# Designing a minibinder for a luciferase domain-containing protein

Target, a luciferase domain-containing protein: MTAASRALTRLATWPDLTEDRPSCGTGWALRSGGVEIAHFHSDMSVDLHLTARAIRRFERDLRHSTAIRLLPGSPWVTVHLECETDIDLLMTLVSAALQAHQRYPAADGAALPRCNDHREPALTRDGADGI

Starting binder: MESEEEKKEEASKSIQYYVIKALKRLTKSLKKELKRYEEEIDEISDKEVKKKYKKQYKALKKNNLRFMLEIIEFFKDDDDEDDEELDELKKKLR

The two are predicted to dock like this:
Amino acid sequence: MTAASRALTRLATWPDLTEDRPSCGTGWALRSGGVEIAHFHSDMSVDLHLTARAIRRFERDLRHSTAIRLLPGSPWVTVHLECETDIDLLMTLVSAALQAHQRYPAADGAALPRCNDHREPALTRDGADGI
Amino acid sequence: MESEEEKKEEASKSIQYYVIKALKRLTKSLKKELKRYEEEIDEISDKEVKKKYKKQYKALKKNNLRFMLEIIEFFKDDDDEDDEELDELKKKLR
């Protein structure tokens, strides 16, 4: 069983999350109400809709983590899953994402931001590498 | 069946329950990894290499603690109610 499959199985037991097809069309999504929280595109990573607000709040900590990849301007983060600790971190961050979406919902009719499954320009990979 | 206010309150309790559970699991996993990392560092014979990794170990421990405390504070920022369980977890982390 892959790390992503274990993470999905654990998260699917949460009453606030429902499995669904992702808006990007690839893999599996977890939704809370009308909001996509996570996309599972690979066996070893998850794209998490953490929100711009939560990313700004945790920016220093997210940048110090070896499990997390930031993309400039994206409200999604990529969480790499290589060990049980990475899955426990993901579970913790999903909780933060749920809180952020509950407290700061997007405006009605706002365009949904794309997940990180689409290619980014190489210059913006890793976020802070703008020099 | 439930009123809108009861649904909102139930959802908030569910998120809080899962963050506390997730943080406790994360804390346990990190303590295990830090202990194993410390044991591996103690086995290093080269004194300069050992010193370098001890410095990295201290930074890792500090950064992990900071992140978990920031997550707890994120949940408390939007909640005026006392949360005894979050406060106890915060004390346990320090």

Nothing here is measured in a lab: structures and outcomes alike are computed predictions.

## L30P/F74Q/F75S

Problem: Is the binder variant L30P/F74Q/F75S predicted to be harmful or helpful?

Solution: Very harmful, so the starting design remains the incumbent, the best so far. Binder L30 rests on target T85, while F74 and F75 cover target A96 and Q99. The variant cannot be placed reliably. Proline may disrupt the first helix and the polar replacements remove hydrophobic surface from the second, but these effects cannot be separated.

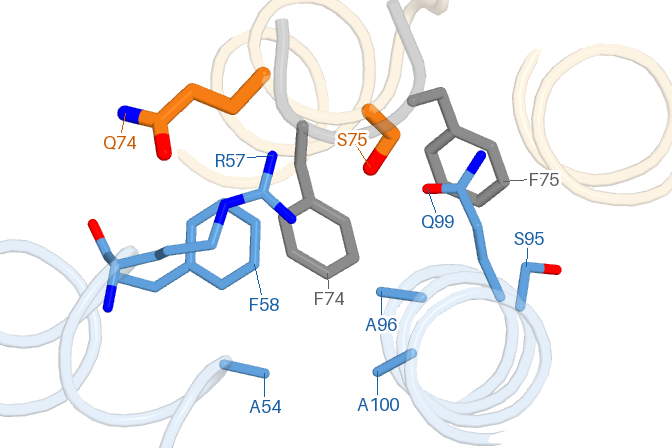
F74Q/F75S near target F58, A96 and Q99, with old side chains gray, new ones orange and target residues blue. Only one of the repeated predictions is pictured each time, with dashes for its possible hydrogen bonds; the description keeps to bonds found in a majority of the models.

## A22K

Problem: Is A22K's predicted effect on affinity enhancing, neutral or detrimental?

Solution: Detrimental. Binder A22 sits against target M91 and T92. Lysine keeps both and reaches target W14, but a long, charged side chain probably suits this largely nonpolar spot poorly.

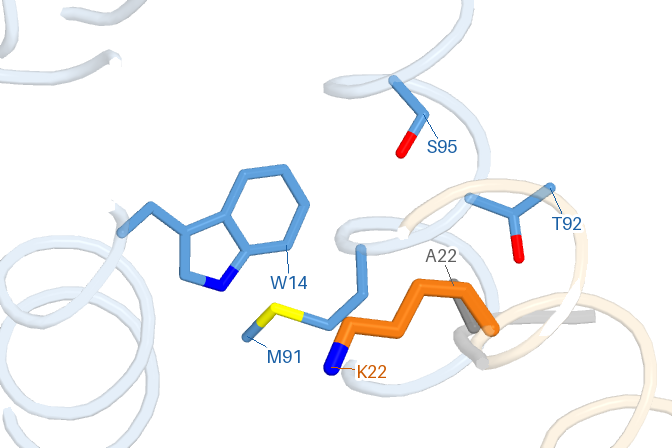
A22K beside target W14, M91 and T92.

## S29A/R66G/D79E

Problem: How is modelled binding affected by S29A/R66G/D79E?

Solution: Very negatively. Binder S29 hydrogen-bonds to target D88, R66 lies against target D61, and loop residue D79 grazes target R103. No dependable complex emerges for the variant. The missing hydroxyl or a helix-loosening glycine could contribute.

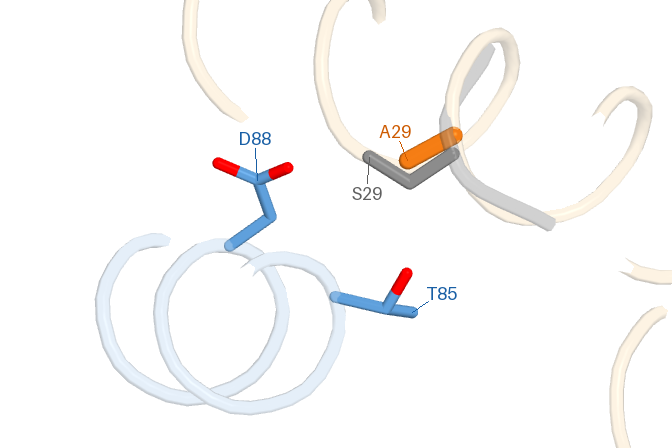
S29A beside target T85 and D88.

## R66H

Problem: Should we expect R66H to harm or help?

Solution: It helps, apparently, and joins the incumbent. On the binder's second helix, arginine touches target D61 but puts a positive charge near target R60. Histidine hydrogen-bonds to both. Being mostly uncharged, it plausibly relieves the repulsion too.

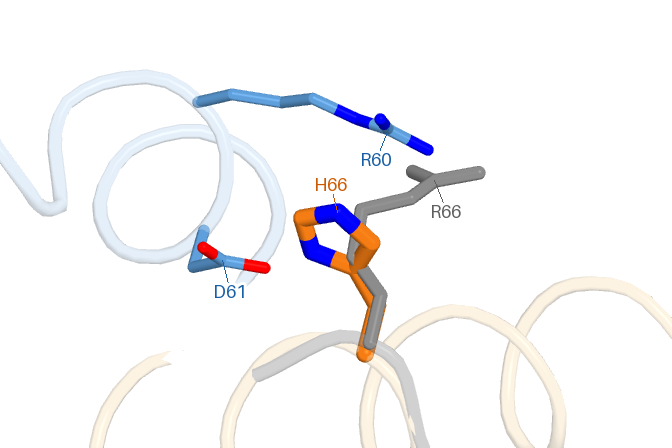
R66H beside target R60 and D61.

## Y18T/E33K/I71Y

Problem: Classify the predicted effect of Y18T/E33K/I71Y: enhancing, neutral or detrimental?

Solution: Strongly detrimental. Y18T keeps target W14 but loses P15, and E33K trades a hydrogen bond to target T85 for packing. I71Y leaves target F58 and hydrogen-bonds to target T92 and S95. Binder L23 and F67 also lose contacts, possibly because tyrosine crowds the interface, though no substitution is isolated.

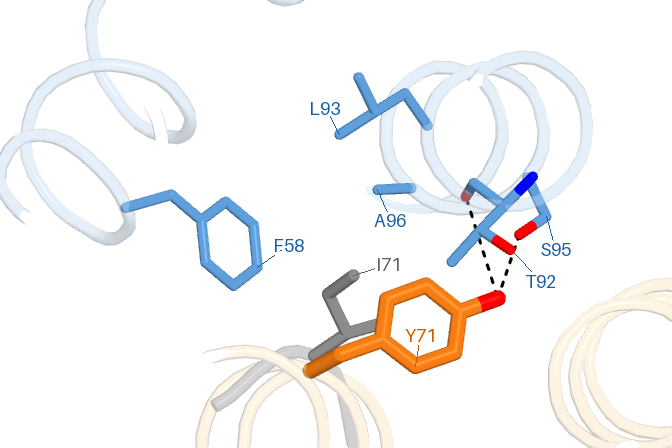
I71Y among target F58, T92 and S95.

## E70D

Problem: How is predicted binding affected by E70D?

Solution: It isn't, really, and the incumbent stays. The shorter acid still touches target F58, but loses the salt bridge to target R57 and approaches the like-charged D61. A new bridge from binder D78 to target R103 may compensate.

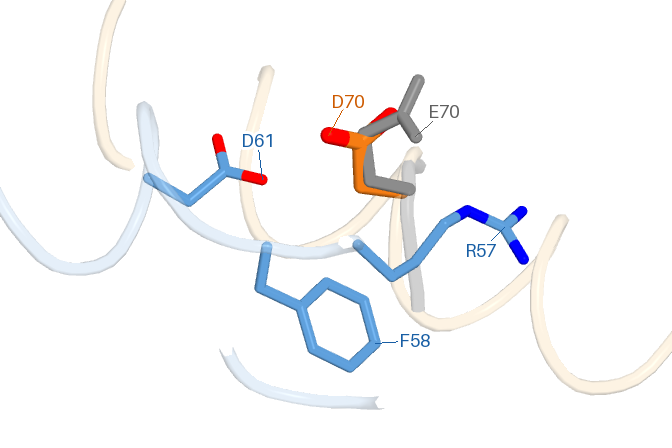
E70D near target R57, F58 and D61.

## K8R/A22L/L23A

Problem: Is K8R/A22L/L23A harmful or helpful in the prediction?

Solution: Very harmful. K8R loses a backbone hydrogen bond with target Q102, A22L extends to target W14, and L23A nearly lets go of target T92. Moving bulk between these neighbouring positions may spoil the first helix's fit.

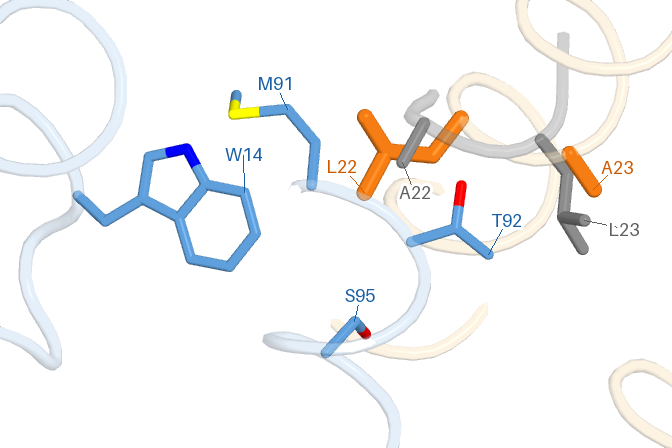
A22L/L23A near target W14, M91 and T92.

## E73Y

Problem: Is E73Y enhancing, neutral or detrimental for computed affinity?

Solution: Detrimental. From the second helix, glutamate and tyrosine alike only brush target R57, so the contacts do not explain the decline.

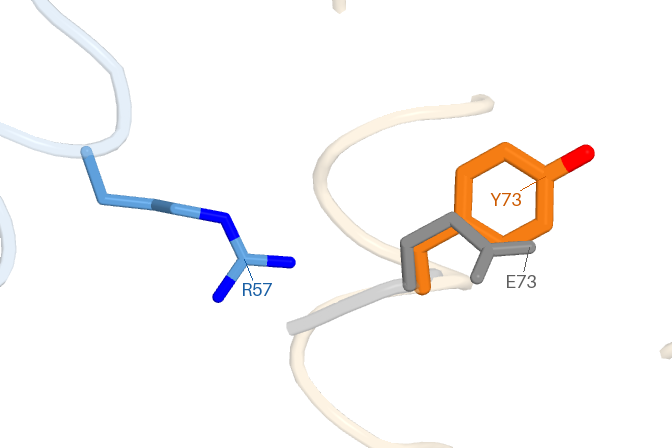
E73Y beside target R57.

## F74I

Problem: How does F74I affect expected binding?

Solution: Negatively. Binder F74 spans target R57, F58, A96, Q99 and A100. Isoleucine gains a backbone hydrogen bond with target Q99 but no longer reaches A100, and binder D77 loses its salt bridge to target R57. A broad ring seems to fill this patch better than a short, branched chain.

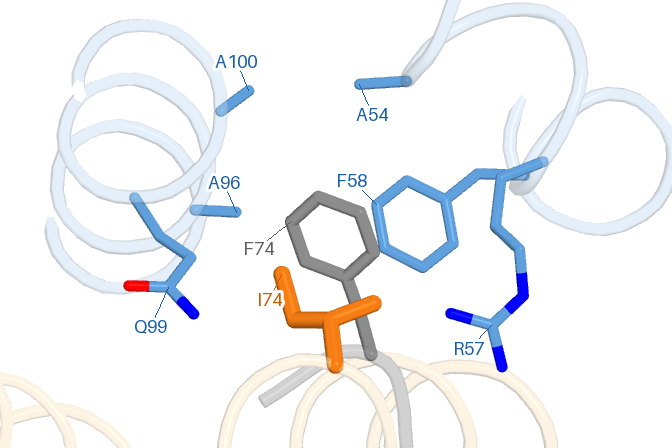
F74I among target R57, F58, A96, Q99 and A100.

## Y18N/F67M/D78E

Problem: Is Y18N/F67M/D78E predicted to harm or help?

Solution: Neither, apparently, and it is not kept. Y18N loses target P15. F67M retains target D61 but leaves the hydrophobic cluster of target F58, L62, I68, L89 and L93. D78E exchanges a hydrogen bond to target Y104 for a salt bridge with target R103, perhaps offsetting those losses.

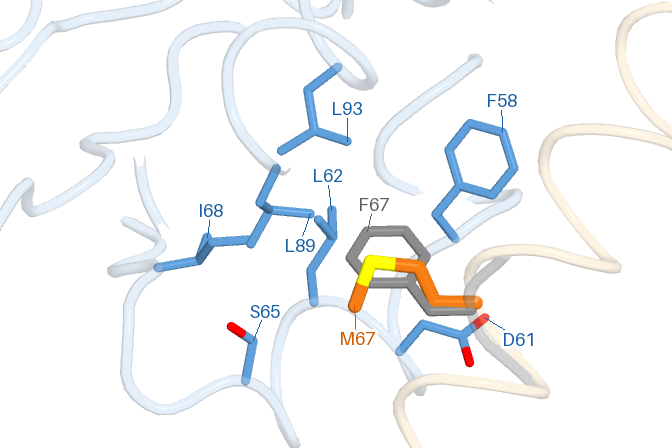
F67M near target F58, D61, L62 and L89.

## A11V/L26S/E70H

Problem: Classify A11V/L26S/E70H by predicted affinity: enhancing, neutral or detrimental?

Solution: Strongly detrimental. A11V remains at the fringe. L26S replaces packing against target D88 and L89 with a hydrogen bond to the D88 backbone, and E70H swaps the bridge to target R57 for a hydrogen bond to target D61. Since E70D tolerates losing that bridge, the missing leucine is a reasonable but unproven suspect.

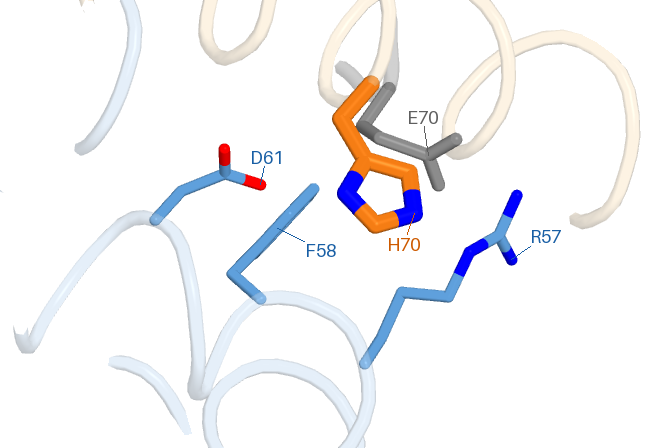
E70H near target R57, F58 and D61.

## F67L

Problem: How is computed binding affected by F67L?

Solution: Hardly at all, so the incumbent keeps F67. Leucine holds on to target F58 and D61 but gives up target L62, I68, L89 and L93. The ring's wider reach evidently matters less than it looks.

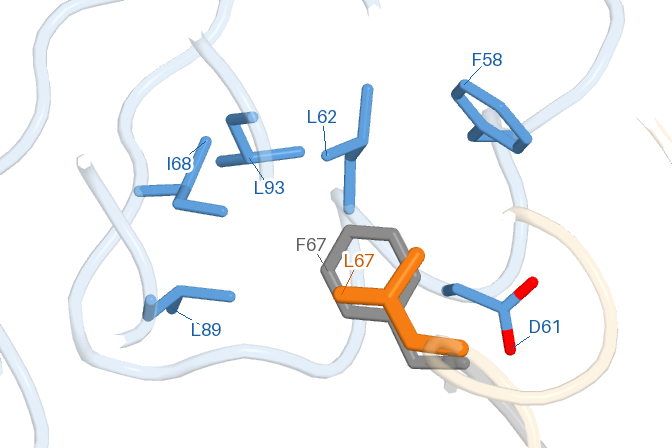
F67L near target F58, D61, L62 and L93.

## R25S/D78N/D82G

Problem: Should R25S/D78N/D82G be expected to harm or help?

Solution: Neither, apparently, and the incumbent stands. R25S gives up salt bridges to target E84 and D88, but hydrogen-bonds to D88 and removes a positive charge near target R10, changes that may cancel. In the binder's loop, D78N moves from target Y104 to R103, while position 82 stays out of lasting contact.

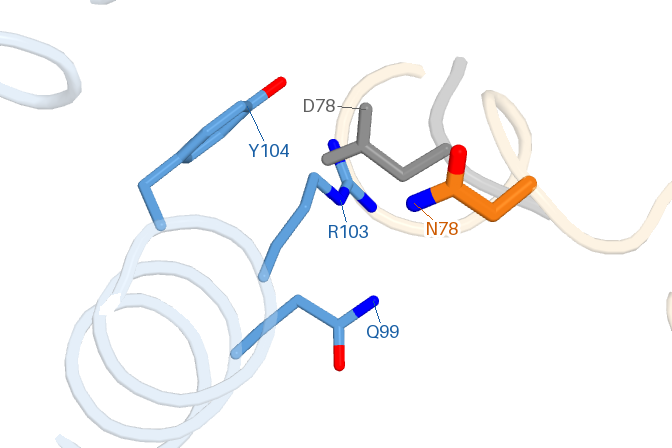
D78N near target Q99, R103 and Y104.

## A11N/L23A/F67Y

Problem: Is the modelled effect of A11N/L23A/F67Y enhancing, neutral or detrimental?

Solution: Strongly detrimental, with no trustworthy arrangement of the chains. In the incumbent, A11 is peripheral, L23 meets target T92, and F67 occupies the hydrophobic cluster. Burying a tyrosine hydroxyl there may be costly. L23A again accompanies a steep decline, but never appears alone.

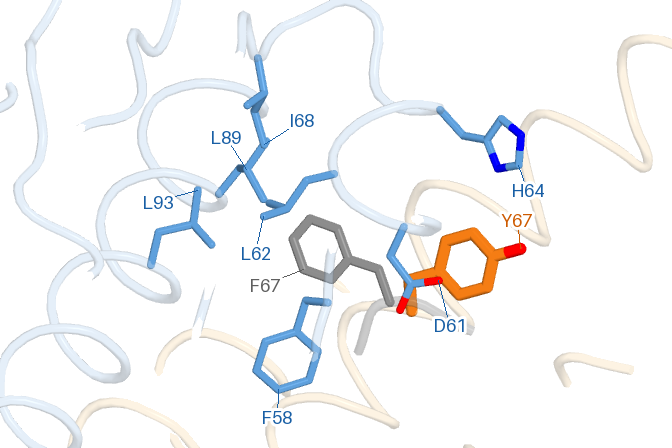
F67Y among target F58, L62, I68, L89 and L93.

## N63M

Problem: How does N63M affect predicted binding?

Solution: Very negatively. Asparagine and methionine both lie against target H64 from the second helix. Far away, binder K8 loses its backbone hydrogen bond with target Q102, but the contacts offer no clear reason for so large a drop.

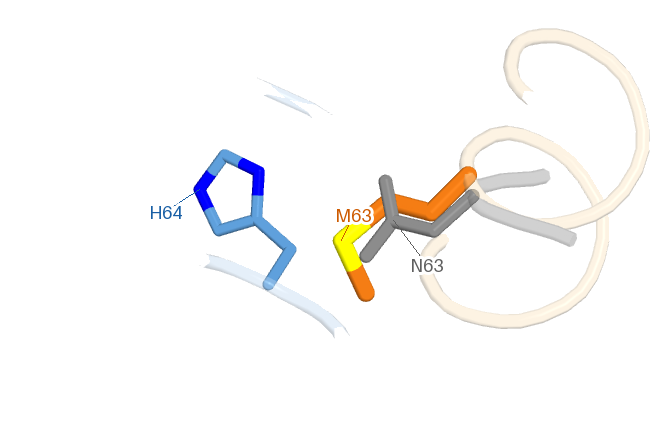
N63M beside target H64.

## L26F

Problem: Is L26F harmful or helpful to modelled binding?

Solution: Neither, so the incumbent retains L26. Phenylalanine preserves leucine's contacts with target D88 and L89 and adds T85. This first-helix site seems to accept a larger hydrophobic group without rewarding it.

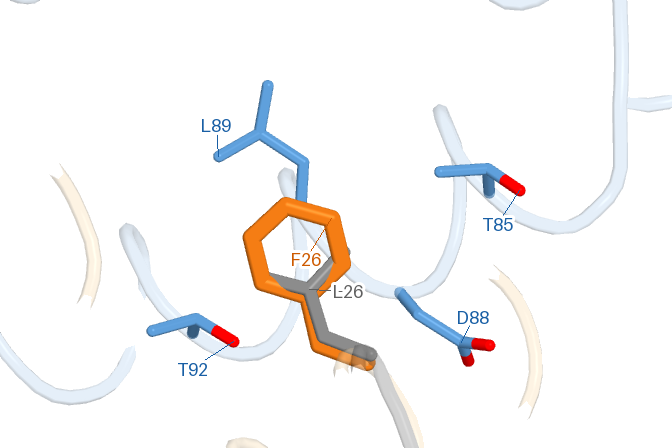
L26F near target T85, D88 and L89.

## F74R

Problem: Classify the expected effect of F74R on affinity: enhancing, neutral or detrimental?

Solution: Strongly detrimental, and the binder's position becomes uncertain. Phenylalanine covers target F58, A96 and A100 alongside R57. Arginine would probably bury a positive charge in that nonpolar patch, next to another positive charge.

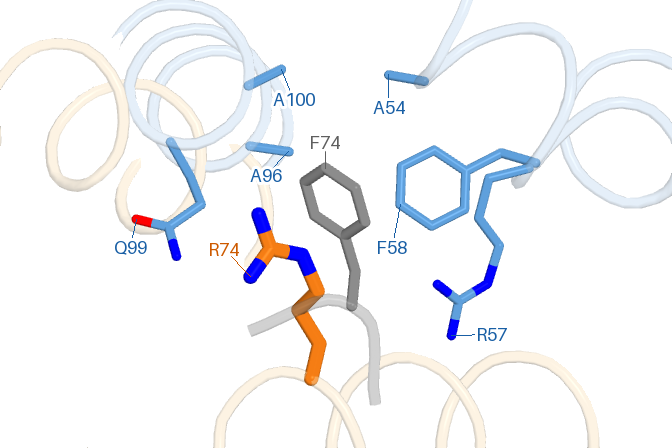
F74R laid onto the incumbent's pose, near target R57, F58, A96 and A100.

## Y18Q/H66Y/E70L

Problem: How is predicted binding affected by Y18Q/H66Y/E70L?

Solution: Very negatively. The substitutions replace the ring against target W14 and P15, the histidine bonded to target R60 and D61, and the acid paired with target R57. Without a reliable complex, the new contacts are unknown, and no single substitution can be blamed.

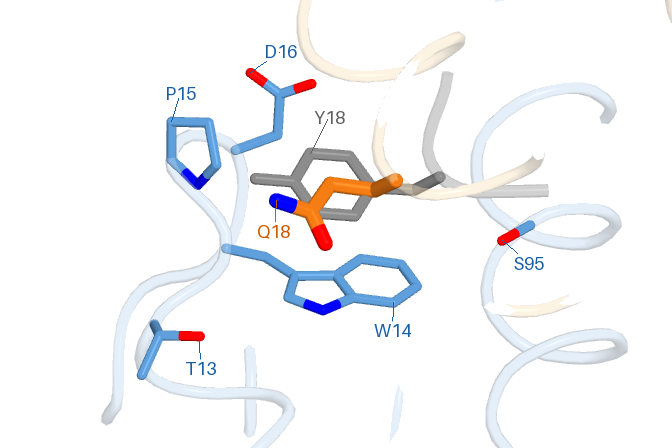
Y18Q near target W14, P15 and D16.

## K8Y/A11Q/R25A

Problem: Is K8Y/A11Q/R25A predicted to be harmful or helpful?

Solution: Helpful, and this variant becomes the incumbent. Early in the first helix, K8Y keeps the backbone hydrogen bond with target Q102 and adds packing against it. A11Q turns a glancing contact with Q102 into packing and a hydrogen bond, and binder S12 now bonds there too. R25A sheds both its bridges to target E84 and D88 and its charge near target R10. Closer engagement of Q102 is a plausible cause, though the credit belongs to the set.

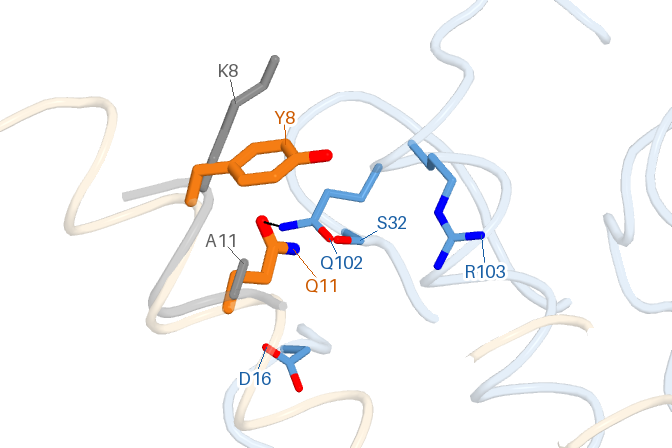
K8Y/A11Q near target D16, Q102 and R103.

## What this target wants

The best design carries K8Y/A11Q/R25A/R66H and is predicted to bind far better than the start, with a confidently modelled interface.

Final binder: MESEEEKYEEQSKSIQYYVIKALKALTKSLKKELKRYEEEIDEISDKEVKKKYKKQYKALKKNNLHFMLEIIEFFKDDDDEDDEELDELKKKLR

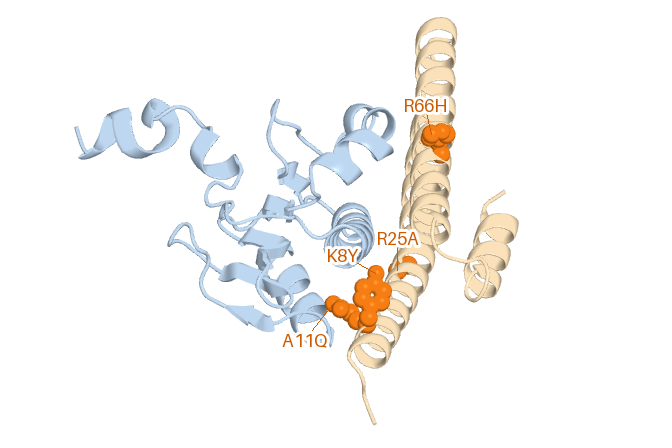
The final complex, with the target pale blue, the binder pale orange and the K8Y/A11Q/R25A/R66H side chains as orange spheres.

The predictions favor two helices laying hydrophobic side chains across target F58 and the stretch from L89 to A100. Single substitutions argue for a broad aromatic ring at binder position 74, a small residue at 22, and a mostly uncharged, hydrogen-bonding histidine at 66, facing target R60 and D61. Binder positions 26 and 67 accept either leucine or phenylalanine, and 70 accepts either acid.

Combined substitutions more tentatively favor keeping binder L23, I71 and F75, and placing tyrosine at 8 and glutamine at 11 around target Q102. The salt bridges of binder R25 appear dispensable.

The predictions disfavor positive charges at binder positions 22, 66 and 74, as well as isoleucine at 74. They also prefer binder N63 to methionine and E73 to tyrosine, for reasons the contacts leave open.